# Substitutions in a minibinder against rabbit odorant-binding protein

A binder for this site on rabbit (Oryctolagus cuniculus) odorant-binding protein isoform X3 has to satisfy two kinds of chemistry at once. The target's strands present hydrophobic side chains that favor burial, but among them lie serines and backbone groups that need hydrogen bond partners once water is displaced, and charged residues sit nearby. All structures and binding outcomes described here were predicted by computer, and none was measured in a laboratory.

Target sequence: MVMKMTVTKALLLALTVGVACADVDPAQLSGPWRTSAMASDNLEMILEGGPLRMLFREMECNEECNALNVFFYVKKNEVCTPHRVVAQKNADGIYTTDFEGQTSFQFQELDPVRQIVFLSNMASDGTTSRLSFLVDTCPP

Starting sequence of the 67-residue binder: PPLPIEILDEDGNVIEEREIEEEDNSPIAEFIRINARVGLAYVPILDGPEPIIVRIPGVSRSYLFLQ

Computed backbone of the complex, before any changes:
């Protein structure tokens, strides 16, 4: 019954707003990733046809790991469209890029092979959405 | 304590109510609990050909990140 330690850790992290986000070693982010679950405060963004229904595939740090190449698909109208964005890492460990408006994101390690991507988006019309993605780096 | 969740259909209607047991330490269970705490109420789970949409009742957008 090892499970309570993991649940308690996750709950404690959720309760320490704005202070408890652990900074992830950027070198750990390079490699293959897959989205297995999503979350949002705006359901239309992650339902069928949603512009932020992102299916991650790969992330690549640049040489200094101050920028991240992110490869993903968005499923729209039964078609998975590939996307590649470059996100710059700021002093607070937050990555920013232009995708569907202004987008920022950060990582929280869940375990050695899983990350949570916390993402904020502001569309060109000023609409904001908060999302998270459970991504796994466990290749076959 | 167990975490109540709701399963939604494609129109956003609740079709089933379940609980995430406190002893469940699976990655999906942990992901759901984290999102409940940070105020993200809708969780599509990609566990098969069609996503399963989970809603976490009682989650408020103003809880942790709108203050």
């Amino acid at each position: 019954m090892v499970m309570k330690m993991t649940v308690t850790k996750a709950l404690l992290l959720a309760l320490t707003v704005g202070v408890a986000c652990a900074d992830v070693d950027p070198a750990q982010l390079s490699g293959p990733w897959r989205t297995s679950a999503m979350a949002s405060d705006n359901l239309e963004m992650i339902l069928e046809g949603g512009p932020l229904r992102m299916l991650f595939r790969e992330m690549e740090c640049n040489e200094e790991c101050n920028a991240l190449n992110v490869f993903f698909y968005v499923k729209k109208n039964e078609v998975c469209t590939p996307h590649r964005v470059v996100a710059q890492k700021n002093a607070d460990g937050i990555y920013t890029t232009d995708f569907e408006g202004q987008t920022s994101f950060q990582f929280q390690e869940l375990d050695p092979v899983r990350q949570i991507v916390f993402l904020s988006n502001m569309a060109s019309d000023g609409t904001t959405s908060r999302l998270s993605f459970l991504v796994d780096t466990c290749p076959p | 304590p167990p975490l109540p969740i709701e399963i939604l259909d494609e129109d956003g209607n609740v079709i089933e109510e379940r609980e995430i047991e406190e002893e469940d330490n699976s990655p999906i269970a942990e992901f759901i609990r984290i999102n409940a705490r940070v105020g993200l109420a809708y969780v599509p789970i990609l566990d098969g050909p069609e996503p399963i949409i989970v809603r976490i009742p009682g989650v408020s957008r103003s809880y942790l990140f709108l203050q």

In the starting model, the binder's first helix laid F31, I34 and N35 against the target's strands, while Y42 and P44 in its third strand formed backbone hydrogen bonds with target S40 and M38. Each mutant was made from, and compared with, the parent sequence, meaning the best design up to that point. Target residues are always labelled as such, and all others belong to the binder.

1. A41P raised predicted affinity by a large margin. In the loop just before the third strand, alanine had only grazed target S40, whereas proline rested against target D41. The binder shifted, and Y42 also came to lie against target D41. Proline restricts backbone motion, so it may have held the entry to the strand in a shape suited to pairing. A41P became part of the parent sequence.

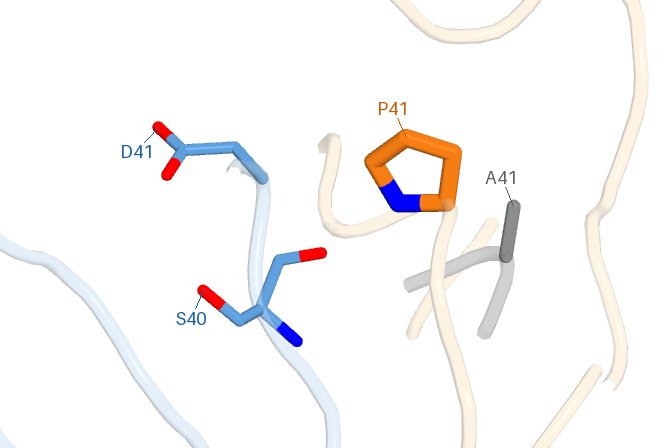
A41P is shown with target S40 and D41, with the old side chain in gray, the new one in orange and target residues in blue. The close-ups each come from a single predicted structure, whose polar contacts are dashed; the discussion ignores those that don't recur across predictions.

2. With P51Q, the modelled interaction got much weaker. This loop proline had made only marginal contact with target R53, and glutamine formed a hydrogen bond to it. However, the binder moved, and Y42 lost its packing against target D41. An exposed hydrogen bond competes with water and probably could not repay the disturbance, so P51 stayed.

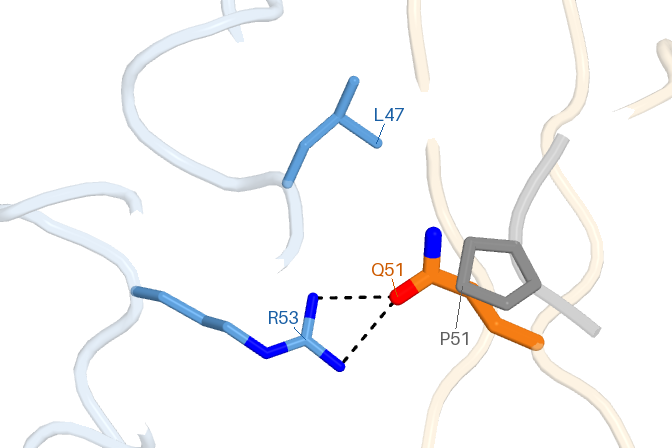
P51Q is shown with target L47 and R53.

3. Q67I left computed binding about where it was. The glutamine at the binder's C-terminus had brushed target A20 and Q106, while isoleucine settled against target I94. A hydrophobic contact at a mobile chain end may gain little once the cost of ordering that end is paid. The substitution was not kept.

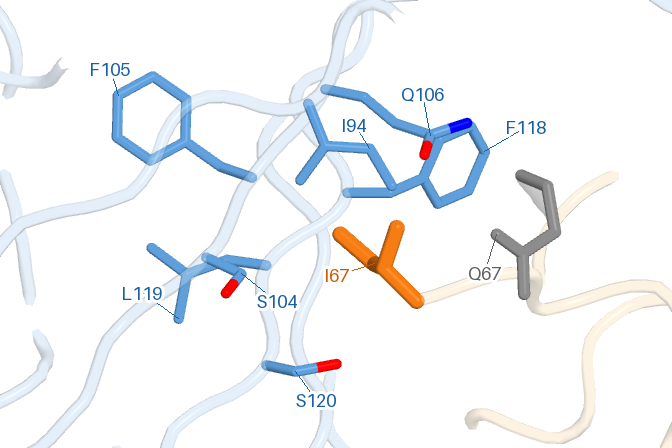
Q67I is shown near target I94, Q106 and F118, with the old binder overlaid on the new pose.

4. N35L underperformed badly in silico and was discarded. In the helix, asparagine had packed against target A39 and hydrogen bonded to target S132, and leucine preserved only the packing. As the binder shifted, I53 gained contact with target L47, but F31 left target A39, I34 left target F118, and V38 lost its backbone hydrogen bond to target R130. The two side chains are similar in size, which suggests that the polar amide helped to position the whole helix.

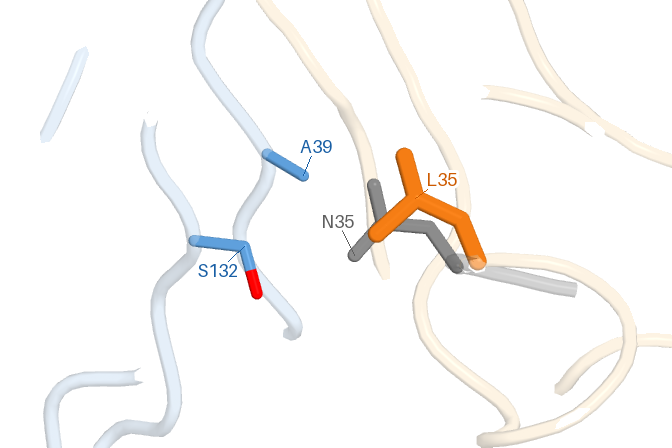
N35L is shown with target A39 and S132.

5. P44V ranked better than the parent sequence. At this strand position, valine retained the backbone hydrogen bond with target M38 and the packing against target I46, although it gave up proline's packing against target M38. Elsewhere, I53 came into contact with target L47. Valine favors extended strands and has the backbone NH that proline lacks, so a better-formed strand is a plausible explanation. The parent sequence now carried A41P+P44V.

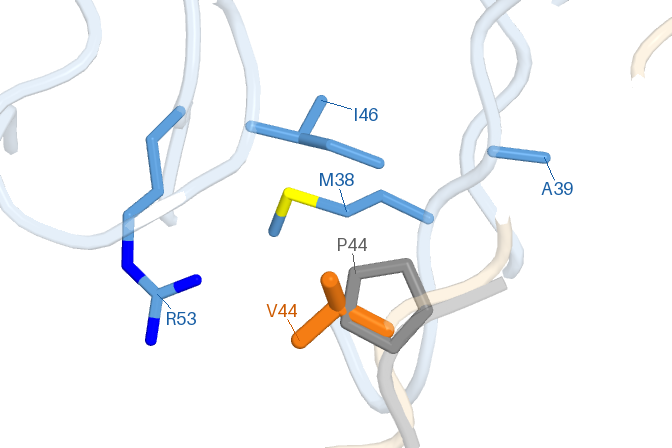
P44V is shown with target M38, A39, I46 and R53.

6. P51E made no appreciable difference to predicted affinity and was not adopted. Where the loop proline had hardly reached target R53, glutamate formed a salt bridge with it, but also approached the like charge of target E48. E30 gained packing against target L110. Attraction and repulsion may have roughly cancelled. Because glutamate was tolerated, removal of proline alone seems insufficient to explain the large loss with glutamine.

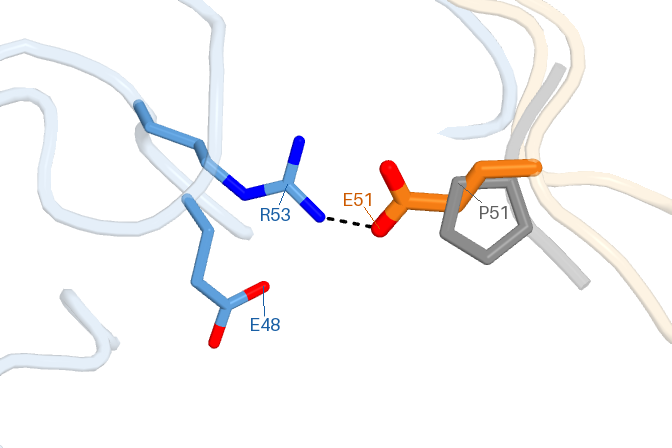
P51E is shown with target E48 and R53.

7. F65I ranked about level with the parent sequence, which was retained. Phenylalanine in the C-terminal loop had lain against target F118 and R130, and isoleucine found no lasting partner. The tail's packing apparently contributed little, even though it involved an aromatic ring.

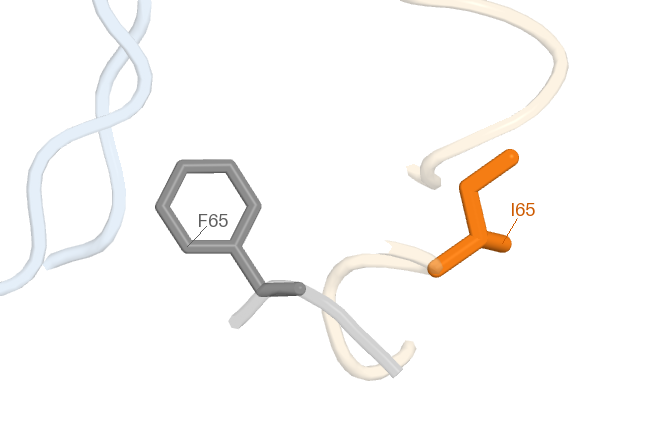
F65I is shown with the old binder overlaid on the new pose and no target residue near enough to draw.

8. After D47T, the modelled interaction was essentially unchanged. Aspartate, in the loop beyond the third strand, had shared a backbone hydrogen bond with target S36, which threonine only skimmed. This end of the strand pairing could perhaps loosen at little cost. D47 remained.

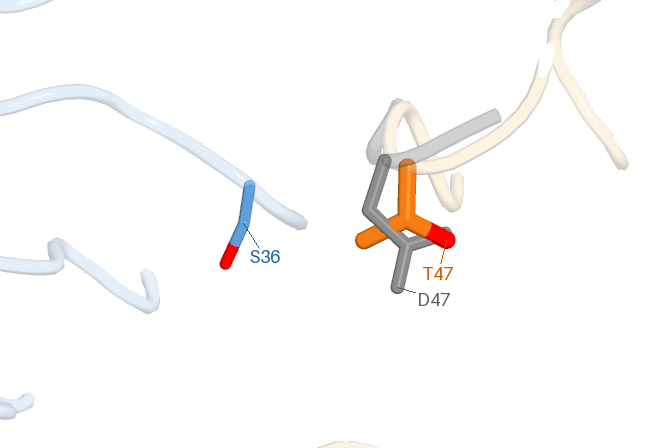
D47T is shown with target S36.

9. Y42F performed much like the parent sequence in silico and was set aside. Both strand residues formed the backbone hydrogen bond with target S40 and packed against target D41 and L43. Phenylalanine is tyrosine without its hydroxyl, so that group appeared dispensable.

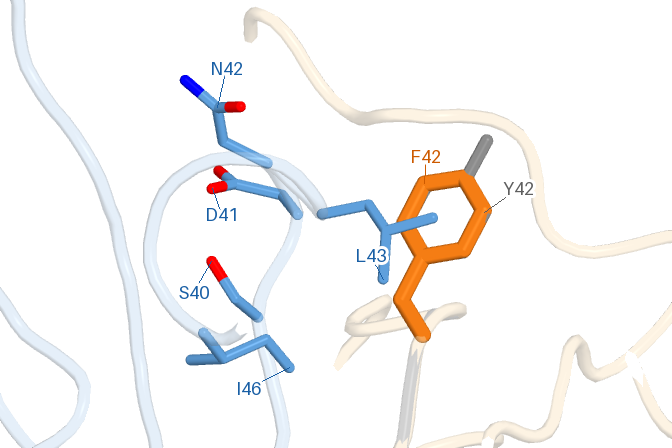
Y42F is shown with target S40, D41, N42, L43 and I46.

10. E10Q had no clear effect on computed binding. Glutamate and glutamine alike sat at the fringe of target L47. Removing a charge from this peripheral loop made no new interaction, and the substitution was dropped.

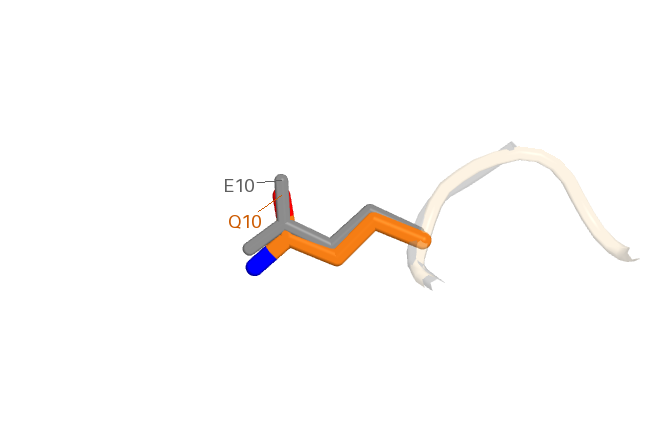
E10Q is shown with no target residue close enough to be drawn.

11. F31L lowered predicted affinity. From the helix, phenylalanine had spread across target A37, M38, A39, I116, S132, F133 and L134, whereas leucine reached only target I116 and L134. New packing between E30 and target L110 did not compensate. Leucine is also hydrophobic, so the loss probably reflected the size and flat shape needed to cover this patch. F31 was retained.

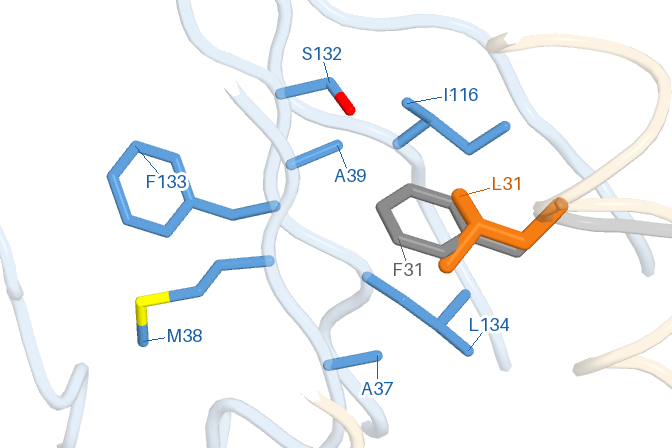
F31L is shown with target A37, M38, A39, I116, S132, F133 and L134.

12. F65Y ranked neither better nor worse to any clear degree. Tyrosine did not maintain the tail's contacts with target F118 and R130, and L66 came away from target Q106. As with isoleucine at this position, the lost packing seemed to matter little. The parent sequence stood.

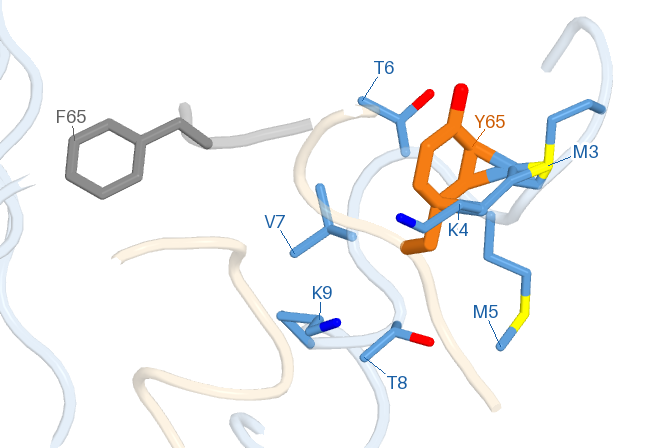
F65Y is shown with target M3 through K9, with the old binder overlaid on the new pose.

13. Computed binding held steady with R61A, which was not carried forward. The loop arginine had only glanced off target D41 and R130, and alanine made no persistent contact. L64 gained packing against target R130 as L66 lost it against target Q106. Being near an aspartate had apparently not made the arginine an important charge partner.

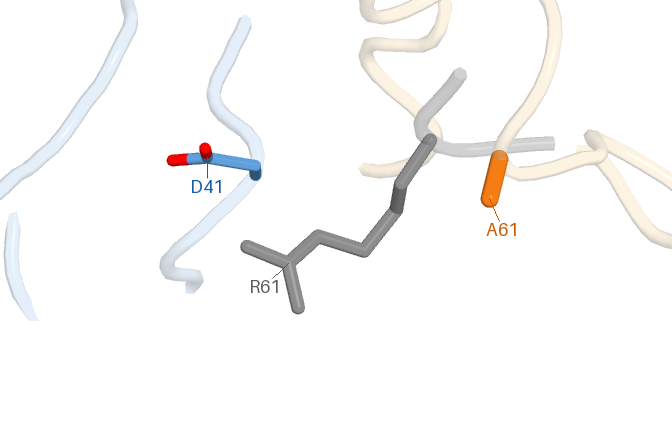
R61A is shown with target D41.

14. I28Y gave about the same predicted affinity as the parent sequence. The larger side chain extended from the helix to pack against target S36, A37 and L134, which isoleucine had scarcely reached. Meanwhile, D47 lost its backbone hydrogen bond with target S36. The gain and loss may have offset each other, or both may have been minor. I28 stayed.

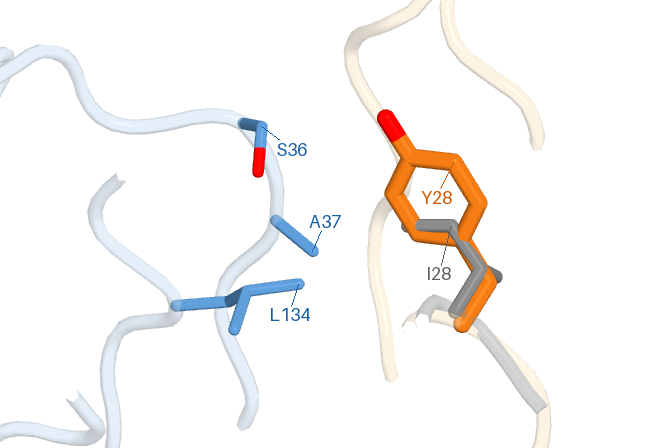
I28Y is shown with target S36, A37 and L134.

15. V38T was neutral in silico and was passed over. The hydrogen bond from this helix position to target R130 used the backbone and survived the exchange for a similarly shaped, more polar side chain. In the tail, F65 parted from target F118 and L66 from target Q106, without evident cost.

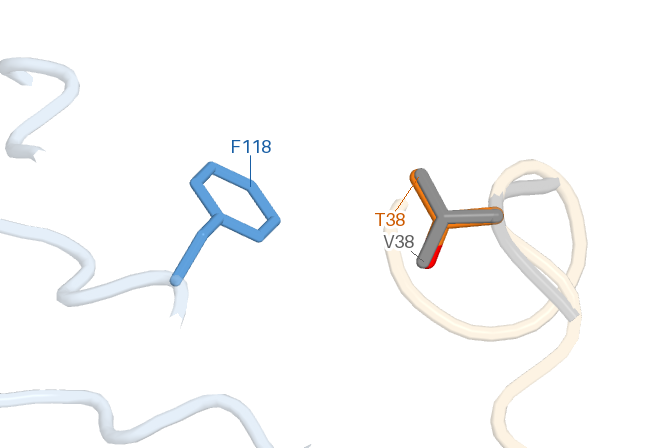
V38T is shown with target F118, with the old binder overlaid on the new pose.

16. With I53L, the modelled interaction stayed about as strong. In the fourth strand, leucine kept isoleucine's contact with target L47 and added target L43, while E30 gained packing against target L110. The contacts do not explain why this brought no benefit. The substitution was not kept.

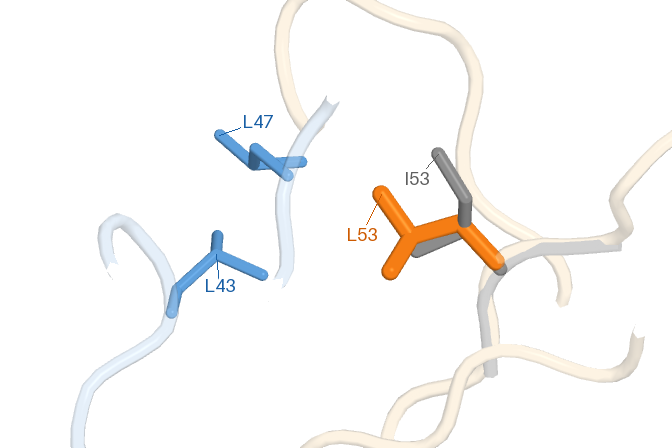
I53L is shown with target L43 and L47.

17. L40I ranked alongside the parent sequence and did not replace it. In the loop after the helix, isoleucine still lay against target A39, S40 and R130, but lacked leucine's contacts with target D41 and L131. F65 also lost target F118, and L66 lost target Q106. The remaining aliphatic packing was presumably sufficient.

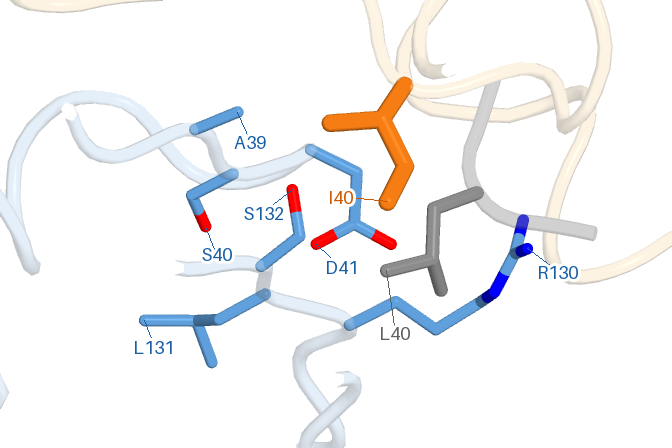
L40I is shown with target A39, S40, D41, R130, L131 and S132.

18. Predicted affinity hardly moved with L46M. This loop position kept its backbone hydrogen bond with target S36, while its packing moved from that serine to target M38 and L55. These partners suit a hydrophobic side chain, but ordering the flexible methionine may have absorbed any gain. L46 remained.

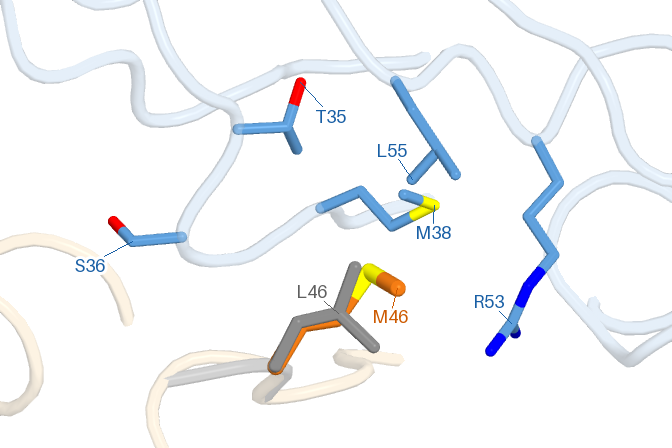
L46M is shown with target T35, S36, M38, R53 and L55.

19. I53V left computed binding much the same and was not adopted. The smaller valine still reached target L47 from the fourth strand, as isoleucine had. Together with the leucine result, this suggested that the position accepted aliphatic side chains of somewhat different sizes and shapes.

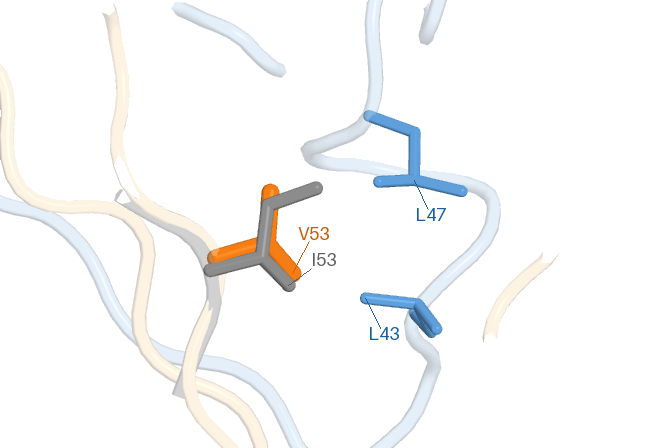
I53V is shown with target L43 and L47.

The best design overall was A41P+P44V. It ranked far better than the starting sequence, and its interface was predicted with confidence.

Final binder sequence: PPLPIEILDEDGNVIEEREIEEEDNSPIAEFIRINARVGLPYVVILDGPEPIIVRIPGVSRSYLFLQ

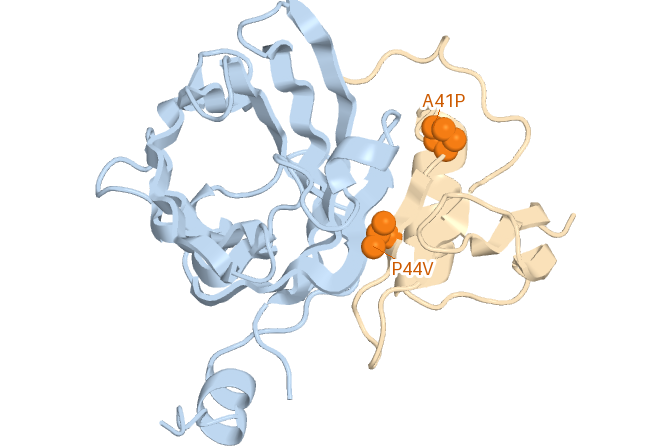
The final complex is shown with the target in pale blue, the binder in pale orange and the side chains of A41P+P44V as orange spheres.

The predictions favored a binder that combined a closely fitted helix with a strand paired to the target's backbone. On the helix, they preferred a broad aromatic side chain at position 31, covering the patch around target A37, I116 and L134, and asparagine at position 35, where it could hydrogen bond to target S132. Along the paired segment, they favored proline at loop position 41 and strand-forming valine at position 44, opposite target M38. Either tyrosine or phenylalanine served at position 42, and the aliphatic alternatives tried at positions 40, 46 and 53 were tolerated.

The substitutions to avoid, by these predictions, were leucine at position 31 or 35 and glutamine at position 51. Changes in the tail and other peripheral loop positions did little, even when they added or removed visible contacts. Modelled binding was strongest when the helix kept both its aromatic and polar contacts and the paired segment carried residues suited to its backbone shape.